Q: The target is protein yippee-like 1: MVKMTKSKTFQAYLPHCHRTYSCIHCRAHLANHDELISKSFQGSQGRAYLFNSVVNVGCGPAEERVLLTGLHAVADIYCENCKTTLGWKYEHAFESSQKYKEGKFIIELAHMIKDNGW
The starting binder is a nanobody: EVQLVESGGGLVQPGGSLTLSCAASGFTISDYVMAWYRQAPGKKRELVAGVFINGKGYYMDSVKGRFTISRDNAKNSVYLQMNSLRAEDTAVYYCAAENSESPEPTYWGQGTLVTVSS

Folding the sequences together gives this model.
């Protein structure tokens, strides 16, 4: 087999792991840049990114909150490795125009760094 | 001055196809979730489809499998391919730049009329 691996190491080599965001505190991987679906969000610590999927992230309990875009059920999220706060996950959006957020993750830029492949 | 300019509307027979285009000026779409909305006579404006910054589309159930949204960030443009058109697809179609901090999009286009009729 040539260097184009298909195992976990091989998948980490191929382009889908090209550009990675990691936890700023402990460097655990959080998200692939290819999973970034919006850059235009805002959290309490500044700009935030919306990701389709993340890794090494735990969720707290979901709570209903009235956001500028309407009522949502959201759960705070944290780095599973070091427990630092990262942002929130949208569990439910009550407005039909906002349902694209369901199951998606917000990570504030203040809590992550660009790590691999940049 | 910010503008979204739709084009490609027209008269088409049921079962036909049409491609709508939306050209943006005065801002870059690369950081925005872009969407198409439509408004039929006497009805409220409704979301049709949207496209994330990574190019993944999402669709209302009424158009899934028939419509395809896409973006070309280099041309600062968004497209809606409409296939298998039905009479109920008759509407004015609007391009929009979504606002993650408001229930209303940040920018709207002027609209382009699509009429599906025998």
């Amino acid at each position: 087999m040539v260097k184009m691996t298909k195992s976990k190491t091989f998948q980490a080599y191929l382009p889908h792991c090209h550009r990675t965001y990691s936890c700023i505190h402990c460097r655990a991987h959080l998200a692939n840049h290819d999973e970034l679906i919006s850059k235009s969000f805002q959290g309490s610590q500044g700009r935030a990114y919306l990701f389709n999927s993340v890794v090494n992230v735990g969720c707290g309990p979901a709570e209903e909150r009235v956001l500028l875009t309407g009522l949502h059920a959201v759960a705070d999220i944290y780095c599973e490795n070091c427990k630092t706060t990262l942002g929130w996950k949208y569990e439910h959006a009550f407005e039909s125009s906002q349902k694209y957020k369901e199951g998606k993750f917000i990570i504030e830029l203040a809590h992550m760094i660009k790590d691999n492949g940049w | 001055e910010v503008q979204l300019v739709e084009s490609g509307g027209g008269l088409v027979q049921p079962g036909g196809s049409l491609t709508l285009s939306c050209a943006a000026s005065g801002f870059t779409i690369s950081d925005y979730v872009m969407a198409w909305y439509r408004q039929a006579p006497g009805k409220k404006r409704e979301l049709v489809a949207g496209v994330f910054i990574n190019g993944k589309g999402y669709y209302m159930d009424s158009v899934k499998g028939r419509f395809t949204i896409s973006r070309d960030n280099a041309k600062n443009s968004v497209y809606l391919q409409m296939n298998s058109l039905r009479a109920e697809d008759t509407a004015v179609y609007y391009c929009a730049a979504e606002n993650s901090e408001s229930p209303e999009p940040t920018y709207w286009g002027q609209g382009t009329l699509v009429t599906v009729s025998s």
Where do they meet?

A: Numbering each chain sequentially, the site includes the target's Leu36–Gln42 and Leu67–Thr69 loops, strand residue Tyr90, and helical Tyr100 and Lys101. All structures and binding outcomes here come from computation, not experiment.

Q: With the starting nanobody as the template, what would you expect from Asp31Tyr/Ser100Asp/Pro103Trp?

A: Expect weaker binding, likely. In the template, Asp31 forms a salt bridge with target Lys39, Ser100 contacts target Ser40 and Phe41, and Pro103 grazes target Leu68 and Thr69. The mutant has no reliable pose, so the cause is unclear.

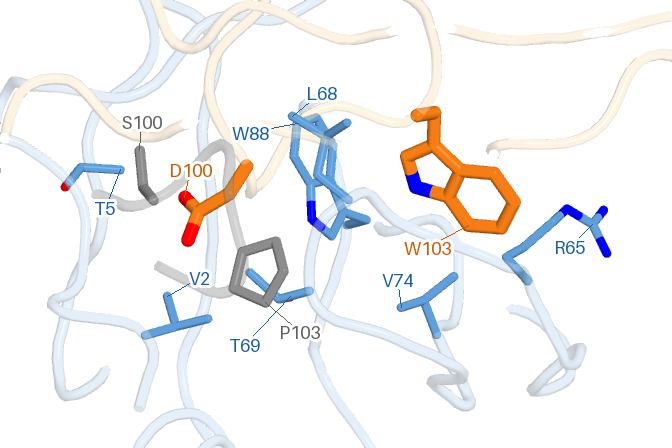
Ser100Asp and Pro103Trp, old side chains gray and new orange, with target residues including Leu68, Thr69 and Trp88 in blue. In every panel, a dashed line is a polar contact in that particular model; only those that persist from model to model count as bonds in the text.

Q: Will Tyr58Phe/Asn99Thr let the binder engage more strongly?

A: Yes, the prediction is stronger, and this becomes the template. Phe58 packs against target Tyr100 without needing the hydroxyl, while position 99 shifts from brushing target Thr69 to Ser40. Binder Asn54 and Ser100 lose hydrogen bonds, but Asp31 gains a backbone bond to target Lys39, and binder Tyr32 settles against target Ser40, suggesting a better fit along that loop.

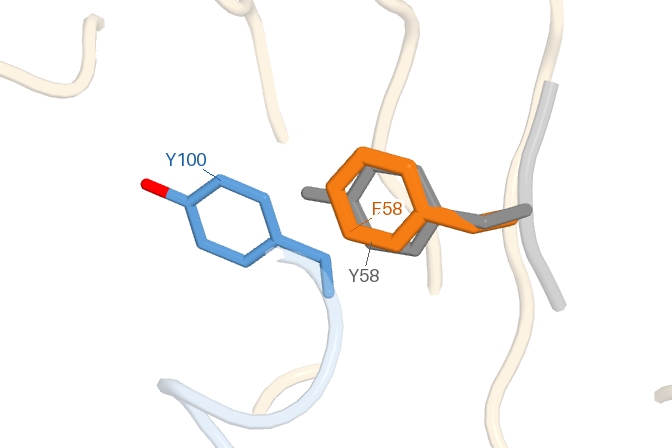
Tyr58Phe with target Tyr100.

Q: Would Val33Ser/Asn54Tyr hurt the binder's grip?

A: Yes, predicted binding weakens sharply. Both original residues only skim the target around Ile37, and the mutant cannot be placed reliably, so contacts don't explain the drop.

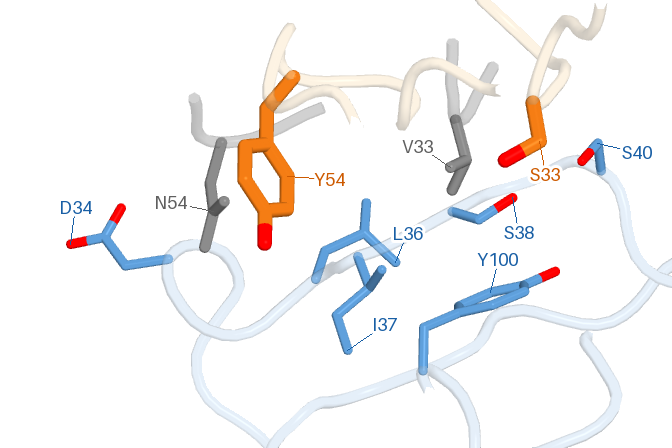
Val33Ser/Asn54Tyr with target Asp34, Ile37 and Tyr100.

Q: What would you expect from Asp31Arg/Phe58Lys/Glu101Lys?

A: Expect much weaker binding, with no dependable pose. Binder Asp31 and Glu101 pair with target Lys39 and Lys101, so reversing their charges plausibly turns attraction into repulsion. The ring lying against target Tyr100 also disappears.

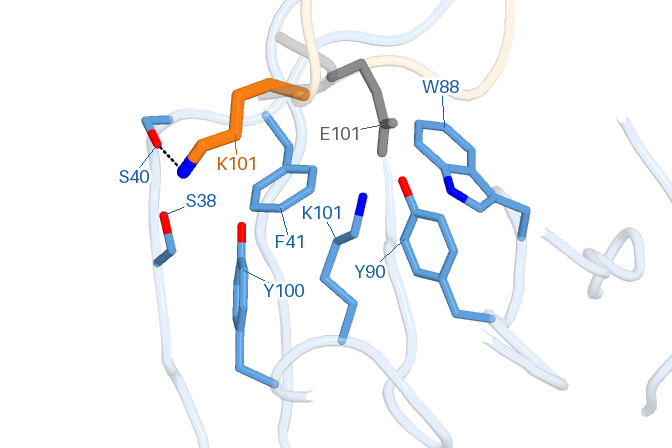
Glu101Lys with target Phe41, Tyr90 and Lys101.

Q: Will Ser100Tyr/Glu101Tyr strengthen engagement?

A: No, it is predicted to be far weaker. Besides its salt bridge, binder Glu101 hydrogen-bonds to target Thr69 and Tyr90, while binder Ser100 rests against target Phe41. The tyrosines remove the charge and may crowd this space, though their placement is uncertain.

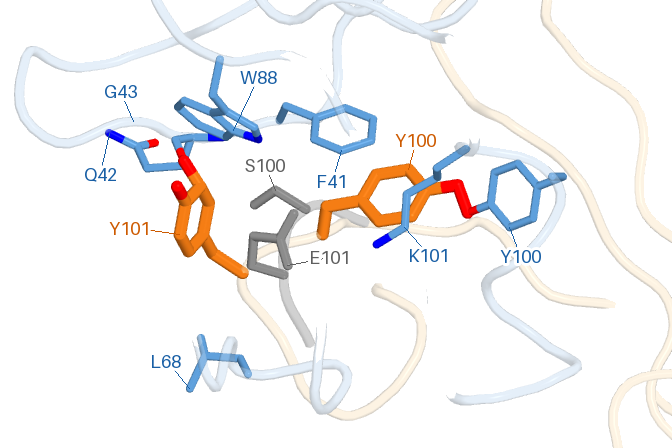
Ser100Tyr/Glu101Tyr with target Phe41, Gln42 and Lys101.

Q: Would Phe52Ile/Pro103Arg loosen the grip?

A: Yes, severely in the model, which finds no convincing pose. Binder Phe52 lies against target Ile37 and Tyr100, and isoleucine may cover them poorly. Replacing the proline near target Leu68 could also make CDR3 less rigid.

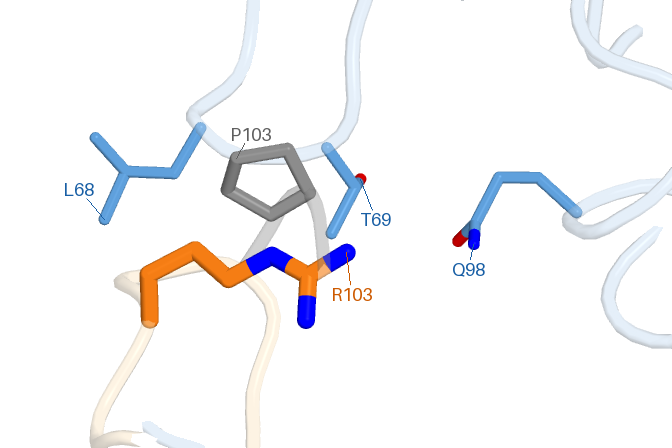
Pro103Arg, overlaid on the template's pose, with target Leu68, Thr69 and Gln98.

Q: What should happen with Ile53Tyr/Ser100Ile?

A: Expect stronger binding, probably; this becomes the template. Binder Ile100 extends serine's contact with target Phe41 to Ser38, Leu50 and Tyr100, and forms backbone bonds with Ser40 and Gln42. Binder Tyr53 keeps the backbone bond to target Ile37, trading Ser38 and Lys39 for His33. Added nonpolar burial may outweigh the loss of binder Asp31's salt bridge.

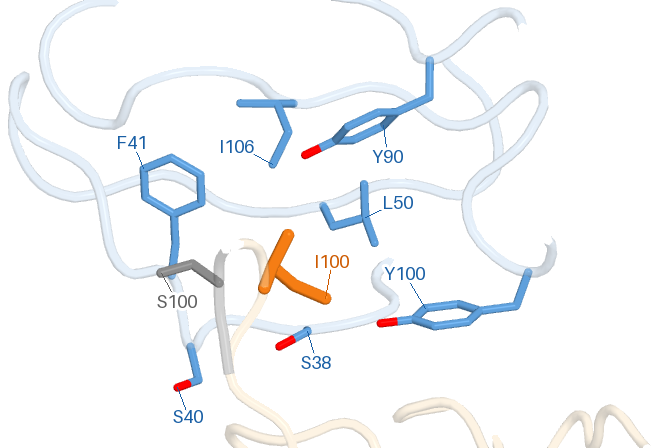
Ser100Ile with target Phe41, Leu50 and Tyr100.

Q: Will Thr99Ser/Glu101Ile make the binder hold more strongly?

A: No, far less strongly, by prediction. Binder Thr99 lines target Ser40 through Gln42, and serine offers less surface. Isoleucine cannot reproduce binder Glu101's polar bonds. Either could matter, but the new contacts are unresolved.

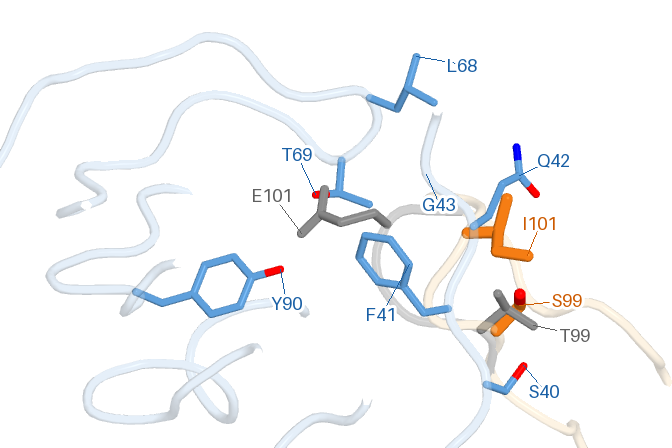
Thr99Ser/Glu101Ile, overlaid on the template's pose, with target Ser40, Thr69 and Tyr90.

Q: Would Tyr53Arg/Asn54Tyr hurt binding?

A: Yes, a large loss is predicted, without a trustworthy pose. Arginine may suit target Leu36 and Ile37 less than the ring does, and tyrosine may not preserve binder Asn54's bond, present in this template, to the backbone of target Asp34.

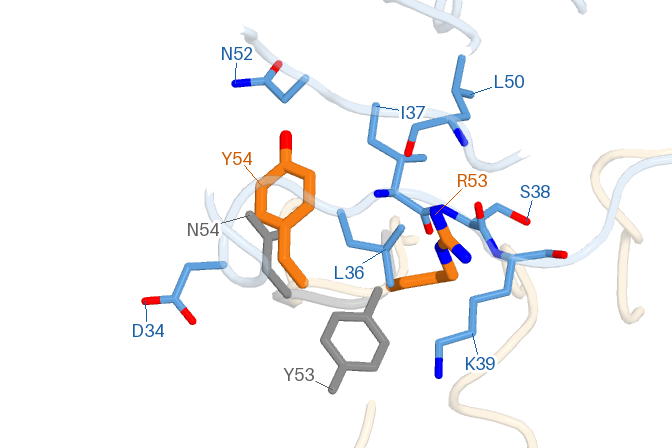
Tyr53Arg/Asn54Tyr, overlaid on the template's pose, with target Asp34, Leu36 and Ile37.

Q: What would you expect from Asp31His/Val33Leu?

A: Expect much weaker binding. Binder Asp31 hydrogen-bonds along target Ser38 to Ser40, and binder Val33 touches target Ile37. Losing the acid or changing the branching might disturb that fit, but no clear pose emerges.

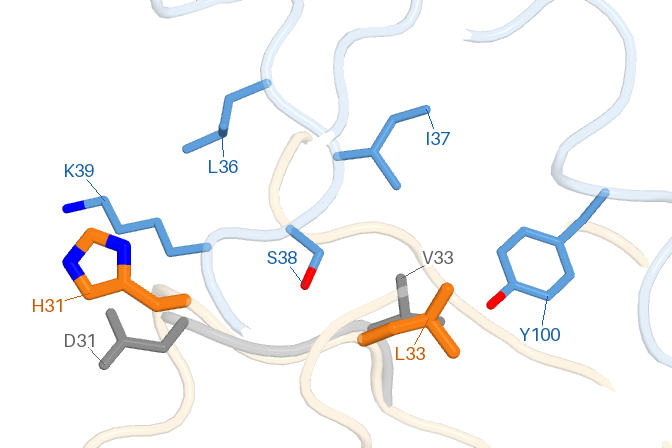
Asp31His/Val33Leu, overlaid on the template's pose, with target Ile37, Ser38 and Lys39.

Q: Will Asp31Lys/Ile100Ser tighten the interaction?

A: No, computed binding falls steeply and the pose is uncertain. Lysine may repel target Lys39, while serine probably gives up isoleucine's reach to target Leu50 and Tyr100.

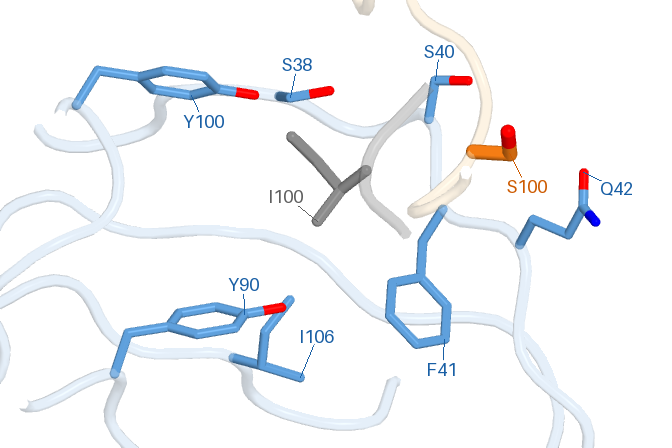
Ile100Ser, overlaid on the template's pose, with target Ser38, Phe41 and Tyr100.

Q: Would Phe52Trp/Thr99Ser weaken the grip?

A: Yes, greatly, according to the prediction, which yields no firm placement. Binder Phe52 fits among target Ile37, Tyr100 and Lys104, where tryptophan may be too large. However, both mutants carrying Thr99Ser fare badly, so that mutation could contribute.

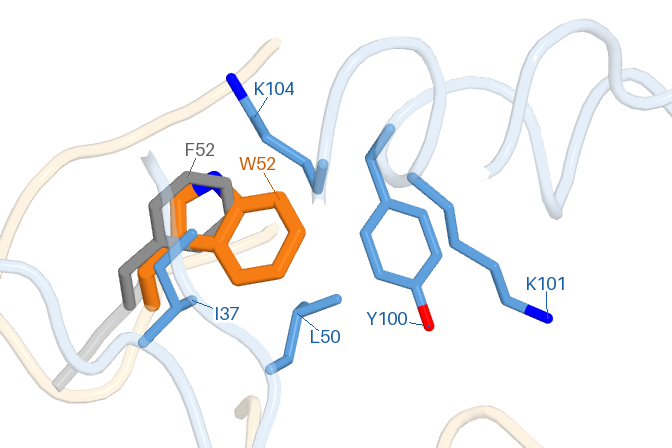
Phe52Trp with target Ile37, Tyr100 and Lys104.

Q: How should Phe52Arg/Glu101Asp fare?

A: Expect far weaker binding, with the geometry unsettled. Aspartate keeps the charge but may be too short to reach target Thr69, Tyr90 and Lys101, while arginine replaces a ring beside target Ile37 and brings positive charge near Lys104.

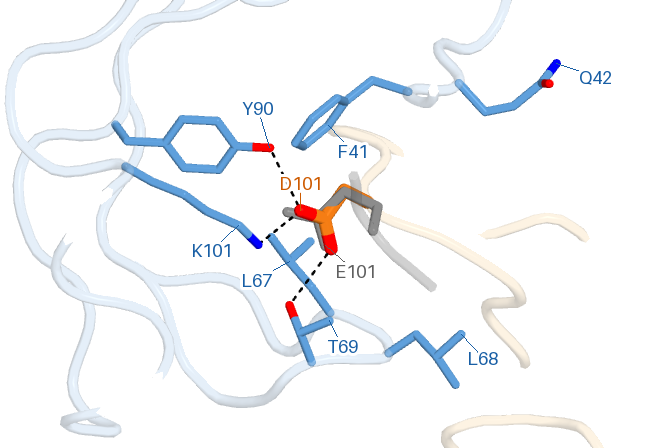
Glu101Asp with target Thr69, Tyr90 and Lys101.

Q: Will Val33Ile/Tyr53Ile/Ile100Gly let the binder engage more strongly?

A: Yes, more strongly in the model, making this the template. Position 33 moves from target Ile37 to Ser38 and Tyr100, and binder Ile53 leaves target His33 to cover Leu36 through Lys39 again. Binder Gly100 gives up isoleucine's packing, but Asp31 regains its salt bridge, and Glu98 and Glu101 gain hydrogen bonds to target Ser40 and Thr69, respectively. Glycine may let CDR3 settle, though no mutation can take sole credit.

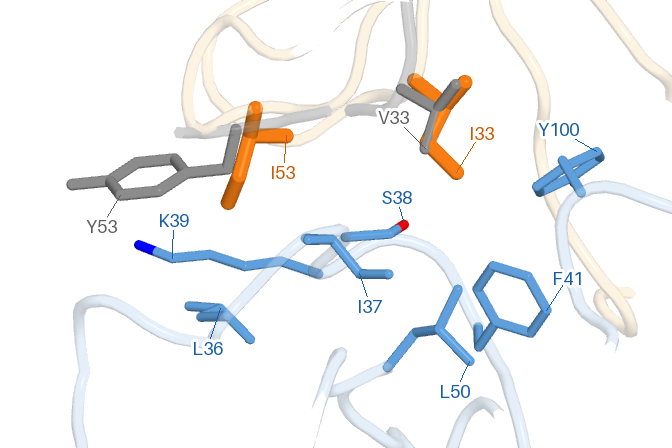
Val33Ile and Tyr53Ile with target Leu36 through Lys39 and Tyr100.

Q: Would Asp31Glu/Tyr32Leu hurt the grip?

A: Yes, predicted binding is much weaker. Binder Glu31 keeps the salt bridge to target Lys39 but loses the backbone bond, and leucine hardly reaches target Ser40, where tyrosine sits snugly. Binder Glu98 and Glu101 also lose contacts. Charge alone appears insufficient.

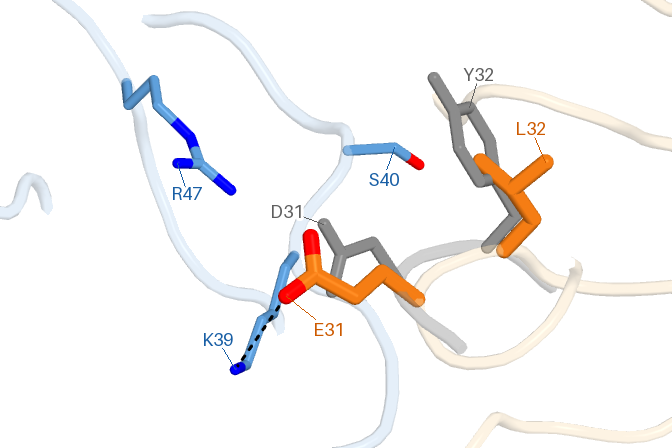
Asp31Glu/Tyr32Leu with target Lys39, Ser40 and Arg47.

Q: What would you expect from Glu98Ser/Gly100Ala?

A: Expect much weaker binding, and no credible pose. Binder Glu98 bonds to target Ser40 through its backbone, and binder Gly100 makes only glancing contact. Earlier templates accommodate larger residues at 100, so the contacts leave this unexplained.

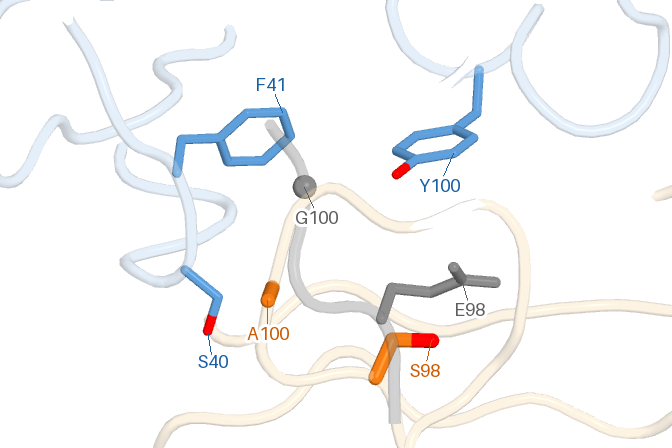
Glu98Ser/Gly100Ala with target Ser40, Phe41 and Tyr100.

Q: Will Ile33Val/Phe58Trp bind more strongly?

A: No, less strongly, by prediction. Tryptophan still meets target Tyr100, and binder Gly100 gains backbone bonds, but valine only grazes target Ser38 and Tyr100, which isoleucine presses against. That looser packing may explain the decline.

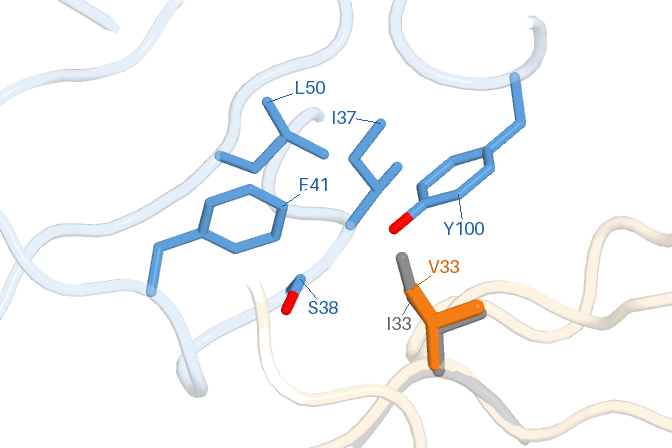
Ile33Val with target Ile37, Ser38 and Tyr100.

Q: Would Asp31Tyr/Tyr32Gln hurt binding?

A: Yes, it is expected to weaken. The backbone bond to target Lys39 and packing against Lys39 and Ser40 survive, but the salt bridge goes, as does binder Ser102's contact with target Gln42. The acid therefore seems useful.

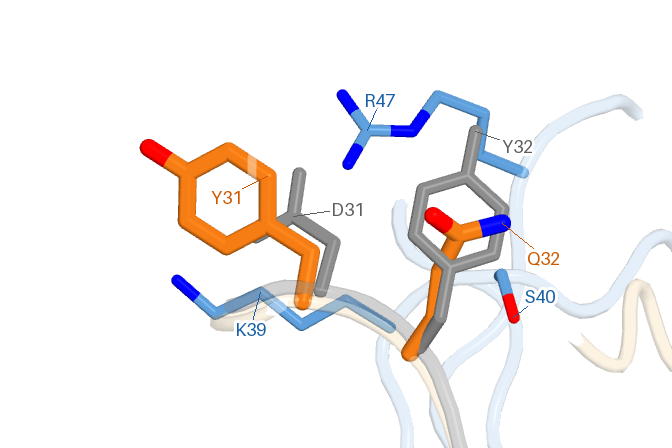
Asp31Tyr/Tyr32Gln with target Lys39, Ser40 and Arg47.

Q: Which design ranks best overall?

A: The template carrying Val33Ile/Tyr58Phe/Asn99Thr/Ser100Gly, predicted to bind far better than the start, with a confidently modelled interface: EVQLVESGGGLVQPGGSLTLSCAASGFTISDYIMAWYRQAPGKKRELVAGVFINGKGFYMDSVKGRFTISRDNAKNSVYLQMNSLRAEDTAVYYCAAETGESPEPTYWGQGTLVTVSS

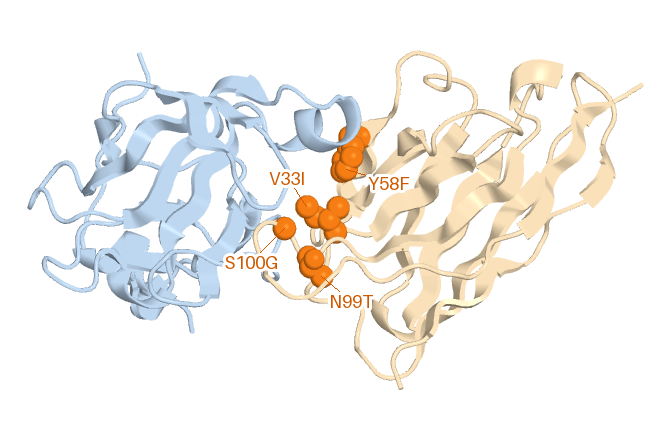
The final complex, target pale blue and binder pale orange, with side chains that differ from the start as orange spheres.

Q: What does this target want from a binder?

A: The predictions favor two acids around a nonpolar patch. Binder Asp31 pairs with target Lys39 through both charge and backbone, while binder Glu101 reaches target Thr69, Tyr90 and Lys101. Binder Ile33, Phe52 and Phe58 gather around target Tyr100, binder Ile53 follows target Leu36 through Lys39, and binder Tyr32 covers target Ser40.

In CDR3, they favor Thr99 with Gly100, although isoleucine at 100 also appears in an improved mutant. They disfavor replacing either acid, especially with a positive residue, changing Phe52, or putting tyrosine at 54. Because the mutations come in combinations, each single-position preference remains an inference.